The target, a DUF4258 domain-containing protein from Bacillota: MLDKIRECIKEGKWAMTAHARARAGQRKIKDEEVVYALVNGEILENYPDDPRGPSALILGYTEDKRPLHVVCAFDPSGTLLIITVYEPQPPKWVDEKTRG

The starting design, an 85-residue minibinder: PLKYSSQEADEAGAEFIRENASLLKEVAEKNGLTSNQVIAILEAMILSDEGLRIFERGLEEGDPEKLIQTAIDHAGEFLRLAAQQ

The binder's first two helices cover a site formed by the target's helical His19, Arg23 and Arg27, strand residues including Thr84 and Tyr86, and loops bearing Pro51, Arg52, Lys92, Trp93 and Arg99. Every structure and binding effect here is computed, not measured. Each variant is compared with the current lead, initially the starting design. Replaced residues always belong to the binder, and the partners they touch to the target.

In helix 1, Glu8 grazes Pro91, while Glu11 hydrogen-bonds to Tyr86 and Trp93 and forms salt bridges with Lys92 and Arg99. Are methionine in place of Glu8 and glutamine in place of Glu11 likely to strengthen binding? No, they are predicted to weaken it. No reliable pose emerges, perhaps because acidic groups suit this basic patch.

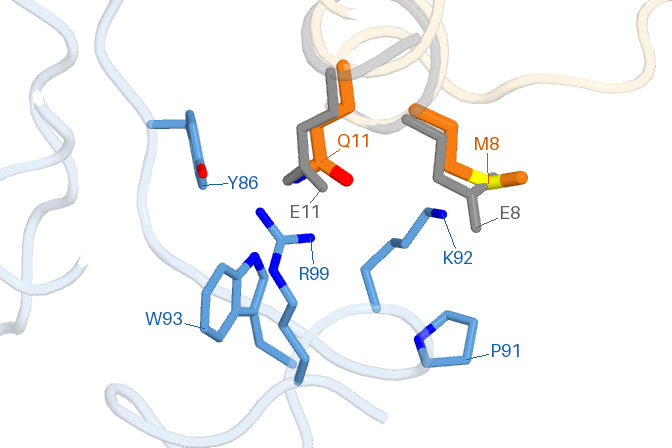
Met8 and Gln11 near target Tyr86, Lys92 and Arg99, with old side chains gray, new ones orange and target residues blue. These views use one predicted model apiece and draw its polar contacts as dashes; the text counts only contacts that most of the models share.

Also in helix 1, Gln7 rests on Tyr86 and hydrogen-bonds to Gln89's backbone, and Arg18 lies against Tyr47 and Asp50. Could asparagine in place of Gln7 and histidine in place of Arg18 give a tighter hold? No, the predicted hold is much looser. The pose is uncertain; these shorter side chains may fall short of their partners.

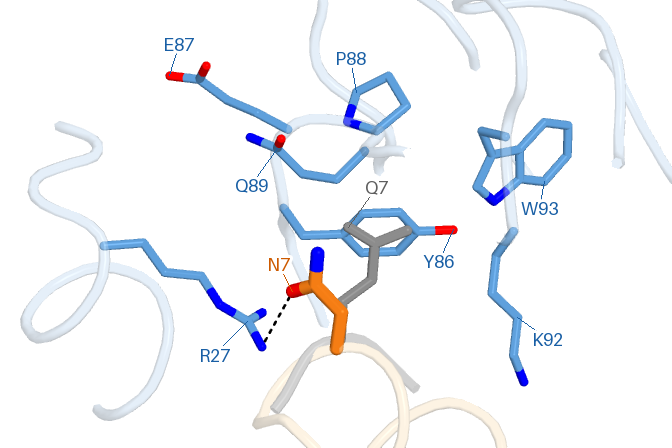
Asn7 near target Tyr86 and Gln89.

Ser6, in helix 1, hydrogen-bonds to Arg27 through side chain and backbone. What do glutamine in place of Ser6 and valine in place of Gln7, Tyr86's neighbor, do to affinity? They sharply reduce predicted affinity. No convincing complex forms, and lost hydrogen bonds at either position could be responsible.

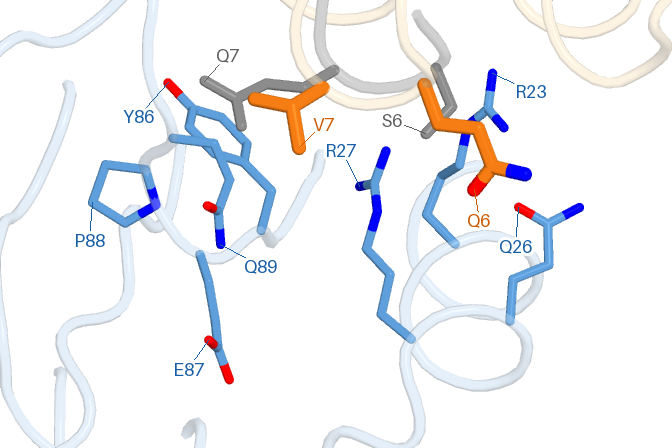
Gln6 and Val7 near target Arg27, Tyr86 and Gln89.

In helix 1, Ala14 has no lasting partner and Ile17 meets Pro51; in helix 2, Asn36 brushes Arg52. Are leucine in place of Ala14, tyrosine in place of Ile17 and glutamate in place of Asn36 likely to strengthen binding? Yes, the predicted gain is large, and this becomes the current lead. Leu14 reaches Val71, Tyr17 stays on Pro51 and Glu36 makes no stable contact, while Glu11 loses its hydrogen bond to Tyr86. Fuller hydrophobic packing plausibly helps, though no replacement can be credited individually.

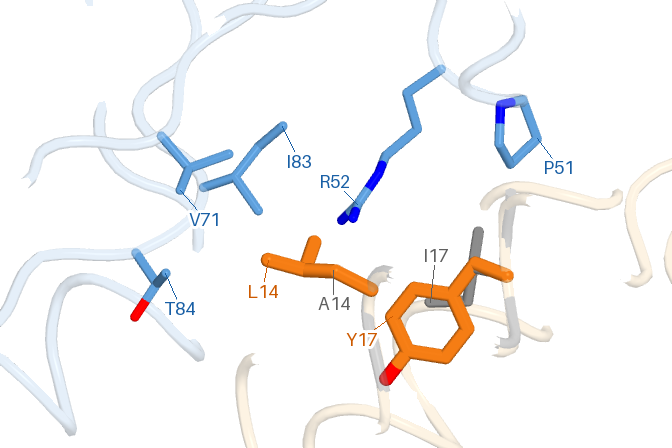
Leu14 and Tyr17 near target Val71, Pro51 and Arg52.

Ser6 binds Arg27, Glu8 now leans on Lys92, and Glu11 engages Tyr86, Trp93 and Arg99. Could glutamate in place of Ser6, arginine in place of Glu8 and tryptophan in place of Glu11 tighten the hold? No, a far looser hold is predicted, with no trustworthy pose. Charge repulsion, crowding or the lost salt bridge might each contribute.

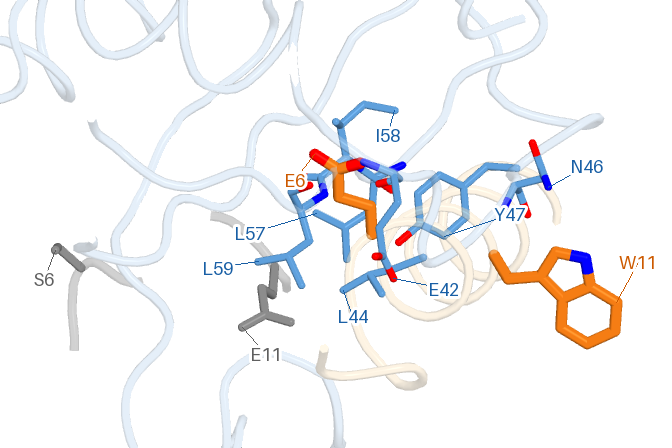
Glu6 and Trp11, overlaid on the earlier design's pose, with target Glu42, Tyr47 and Leu57.

Arg18 contacts Tyr47 and Asp50, and Ile39 in helix 2 contacts Pro51 and Arg52. What do tryptophan in place of Arg18 and leucine in place of Ile39 do to affinity? Computed affinity falls steeply. The binder cannot be placed reliably; removing the positive charge beside target Asp50 is one possible cause.

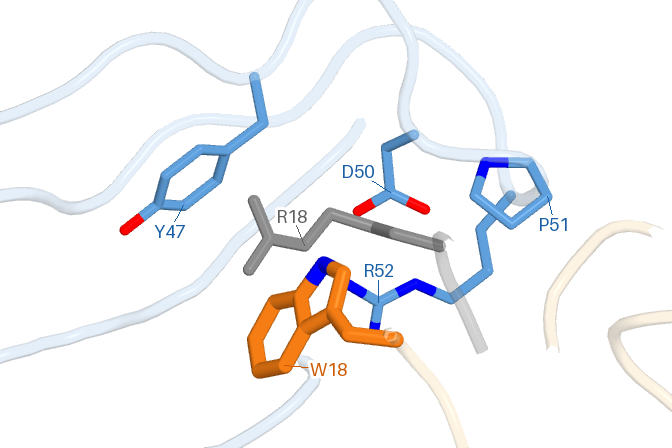
Trp18 near target Tyr47 and Asp50.

Gln7 touches Tyr86, Pro88 and Gln89's backbone, and the binder's terminal Gln85 grazes Gln26. Are alanine in place of Gln7 and histidine in place of Gln85 likely to strengthen binding? No, weaker binding is predicted. His85 hydrogen-bonds to Gln26, but Ala7 keeps only Tyr86, a loss that may outweigh the gain.

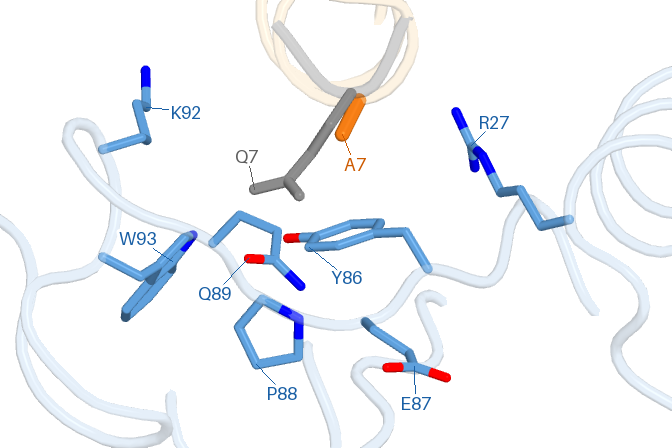
Ala7 near target Tyr86, Pro88 and Gln89.

Could glutamate alone in place of Gln7, with its contacts to Tyr86, Pro88 and Gln89, tighten the hold? No, the modelled hold stays similar, and the current lead stands. Glu7 keeps Tyr86 and trades the others for a salt bridge with Arg27, apparently an even exchange.

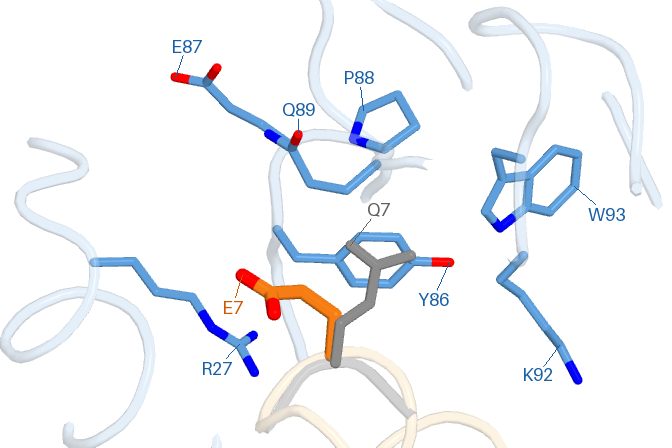
Glu7 near target Arg27, Tyr86 and Gln89.

Ala9 in helix 1 skims Arg23, and Arg53 in helix 3 has no regular partner. What do leucine in place of Ala9, glutamate in place of Arg53 and glutamate in place of Gln7 do to affinity? They greatly reduce it in the prediction. Glu7 again pairs with Arg27, and Glu11 regains its Tyr86 hydrogen bond. Suspicion falls on Leu9 and Glu53, but neither engages the target, so contacts leave the drop unexplained.

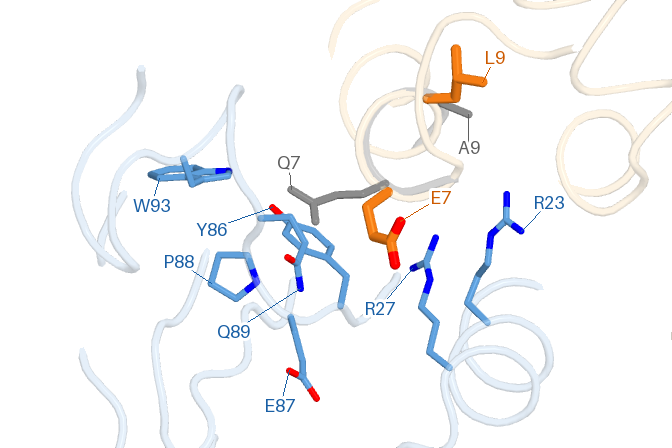
Glu7 and Leu9 near target Arg23, Arg27 and Tyr86.

Ser6 bonds to Arg27, and Leu14 sits against Val71. Are aspartate in place of Ser6 and alanine in place of Leu14 likely to strengthen binding? No, predicted binding is much weaker and the pose unresolved. Alanine presumably gives up the Val71 packing, although aspartate may share the blame.

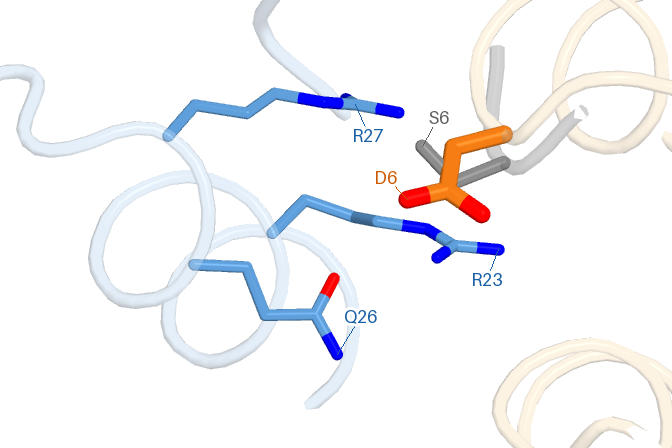
Asp6 near target Arg23, Gln26 and Arg27.

Lys66 in helix 4 makes no consistent target contact. Could alanine in place of Lys66 tighten the hold? No, the predicted hold is about the same, and lysine stays. Ala66 likewise finds no partner, which fits a position outside the interface.

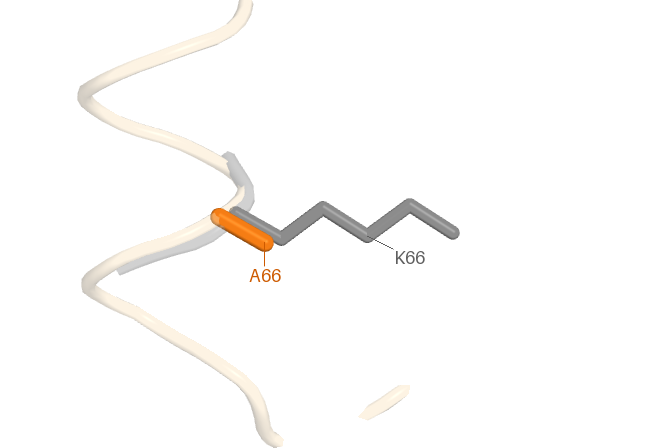
Ala66, with no target residue close enough to draw.

Glu43 in helix 2 lies on His19, hydrogen-bonds to it through the backbone and forms a salt bridge with Arg52. What do leucine in place of Glu43 and alanine in place of Ser6, Arg27's partner, do to affinity? Predicted affinity drops heavily. Backbone bonds survive, Glu11 bonds to target Tyr86, and binder Gln85 meets target Ala22. Those gains seem insufficient to offset losing the Arg52 salt bridge and serine's side-chain bond.

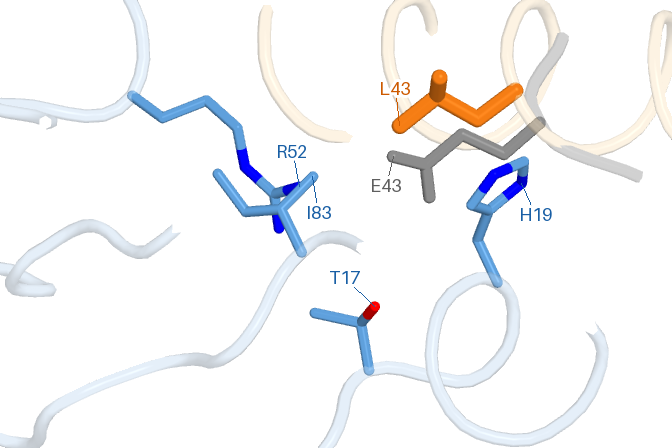
Leu43 near target His19 and Arg52.

The binder's Pro1 at its tip and Leu52 in helix 3 lack steady partners, while Gln7 lies on Tyr86. Are methionine in place of Pro1, glutamate in place of Gln7 and alanine in place of Leu52 likely to strengthen binding? No, they are predicted to weaken it greatly. Glu7 pairs with Arg27 and the other two stay unengaged, but Glu11 loses target Arg99 and Tyr17 loses target Pro51. Trimming Leu52 may disturb the binder's own packing.

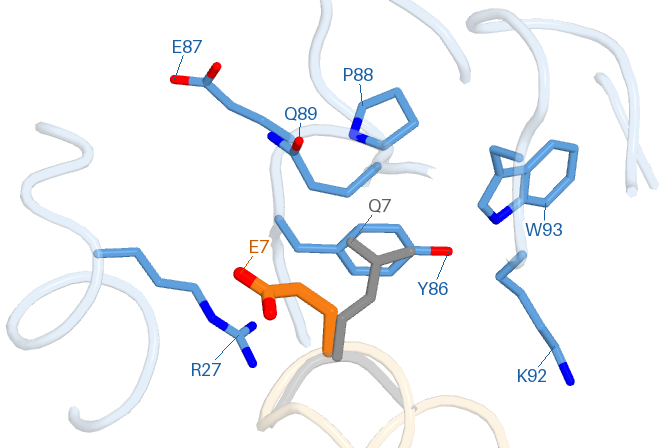
Glu7 beside target Arg27, Tyr86 and Pro88.

Could lysine alone in place of Glu43, which contacts His19 and Arg52, tighten the hold? No, the computed hold is far looser, with no dependable pose. Lysine probably turns attraction to target Arg52 into repulsion; like leucine, it cannot supply the salt bridge.

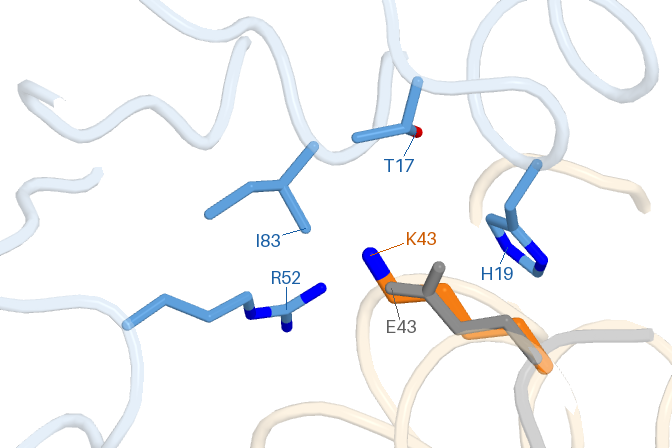
Lys43, overlaid on the earlier design's pose, near target His19 and Arg52.

Ser6 bonds to Arg27, and Tyr17 covers Pro51. What do tyrosine in place of Ser6 and phenylalanine in place of Tyr17 do to affinity? They lower modelled affinity substantially. Tyr6 lies against Arg23 and Gln26, Phe17 against Pro51 and Arg52, and Glu11 bonds to Tyr86. Only the backbone bond from position 6 to Arg27 remains, so added packing may be a poor substitute for the serine hydroxyl.

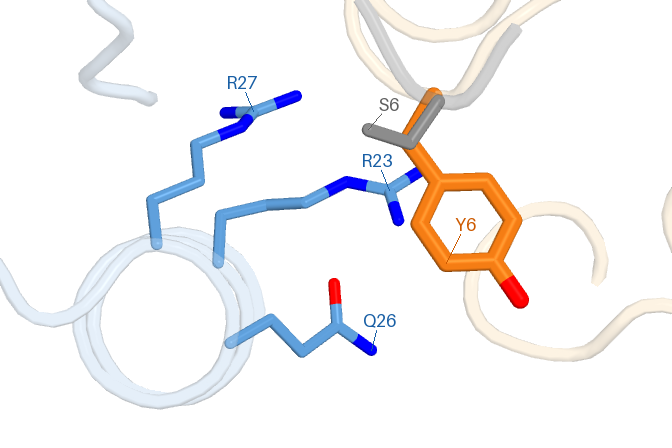
Tyr6 near target Arg23, Gln26 and Arg27.

Gly13 in helix 1 has no stable target contact, and Gln7 meets Tyr86, Pro88 and Gln89. Are leucine in place of Gly13 and glutamate in place of Gln7 likely to strengthen binding? Yes, predicted binding improves, and both enter the current lead. Glu7 pairs with Arg27 but was neutral alone, which points to Leu13 or the combination. Leu13 gains no target partner, so it may work by stabilizing the helix.

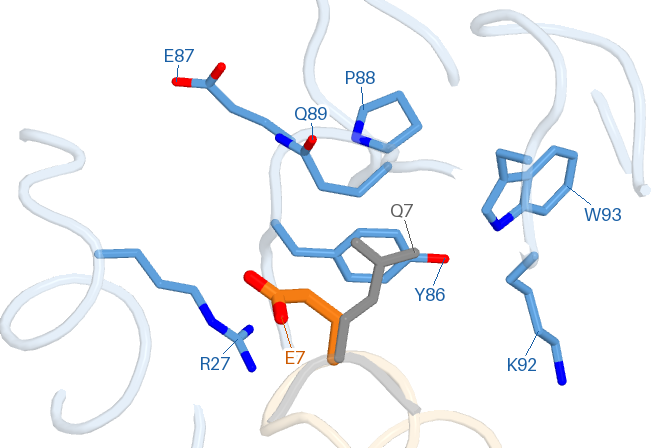
Glu7 with target Arg27, Tyr86 and Gln89.

Glu11 engages Tyr86, Trp93 and Arg99, and Leu14 touches Val71. Could glutamine in place of Glu11 and tyrosine in place of Leu14 tighten the hold? No, the prediction is a much looser hold. Gln11 contacts Tyr86 and Lys92 instead, and Tyr14 shifts to Ile83 and Thr84. Binder Asp10 stops packing against target Thr84, and binder Arg18 loses a hydrogen bond to target Ser55. Lost charge and excess bulk are both plausible causes.

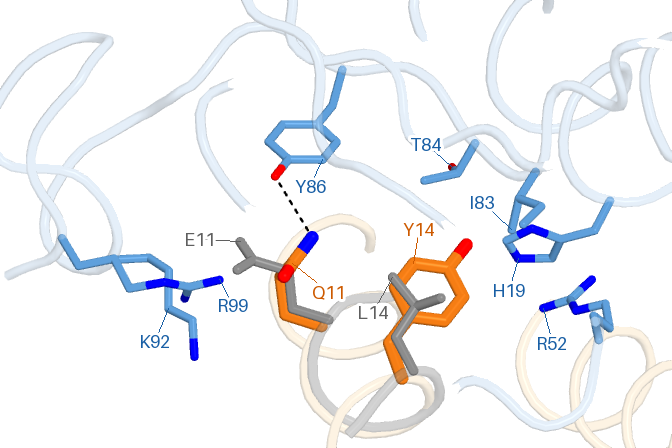
Gln11 and Tyr14 near target Ile83, Thr84, Tyr86 and Arg99.

Glu15 in helix 1 forms a salt bridge with Lys92. What does threonine in place of Glu15 do to affinity? It raises predicted affinity, making this the current lead. Thr15 has no persistent partner, and Glu11 no longer packs against Tyr86. The contacts do not account for the gain, but this salt bridge appears dispensable.

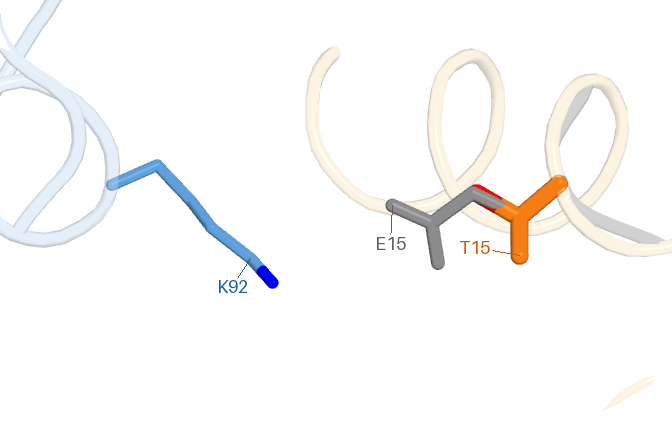
Thr15 near target Lys92.

Asp10 in helix 1 hydrogen-bonds to His19 and Thr84 and forms salt bridges with Arg23 and Arg27, while Gln85 brushes Gln26. Are serine in place of Asp10 and arginine in place of Gln85 likely to strengthen binding? No, far weaker binding is predicted, without a credible pose. Dismantling Asp10's network is the likelier cause, though it is not tested alone.

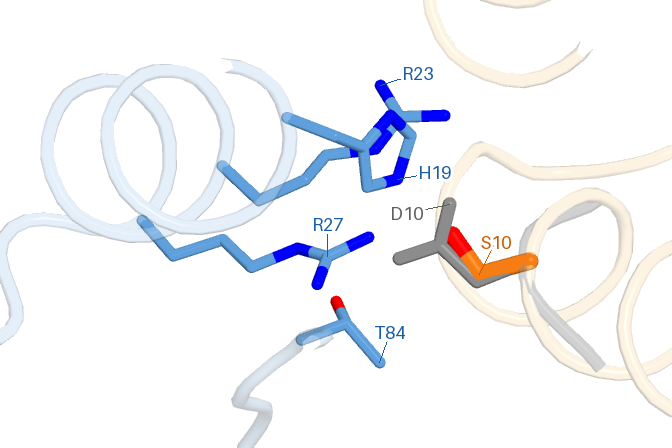
Ser10, overlaid on the earlier design's pose, near target His19, Arg23, Arg27 and Thr84.

The best design carries Glu7, Leu13, Leu14, Thr15, Tyr17 and Glu36. It is predicted to bind far better than the start, with a confidently modelled interface.

Its sequence: PLKYSSEEADEALLTFYRENASLLKEVAEKNGLTSEQVIAILEAMILSDEGLRIFERGLEEGDPEKLIQTAIDHAGEFLRLAAQQ

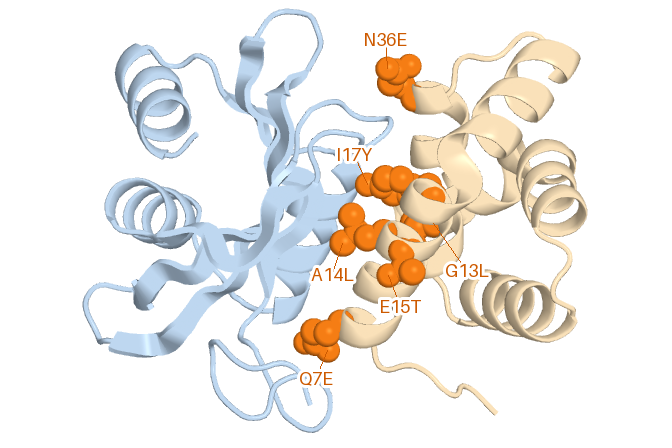
The whole final complex, with the target pale blue, the binder pale orange and side chains that differ from the start as orange spheres.

Against this target, the predictions favor acidic groups facing its arginines: binder Asp10 at Arg23 and Arg27, Glu11 at Arg99, and Glu43 at Arg52. They also favor keeping small, polar Ser6 beside target Arg27 and long, basic Arg18 beside target Asp50, while position 7 accepts glutamine or glutamate. Packing comes from binder Leu14 on Val71, Tyr17 on Pro51, and Ile46 and Leu47 around His19, although those last two are never varied. Leucine at 13 and threonine at 15 are favored without steady target contacts.

The predictions argue against reversing the charge at binder position 43 and, less certainly because replacements come together, against neutralizing 10, 11 or 43, replacing Ser6 or Arg18, or putting alanine or tyrosine at 14. Extra contacts do not guarantee a better prediction, and residues that never touch the target cannot be assumed free to change.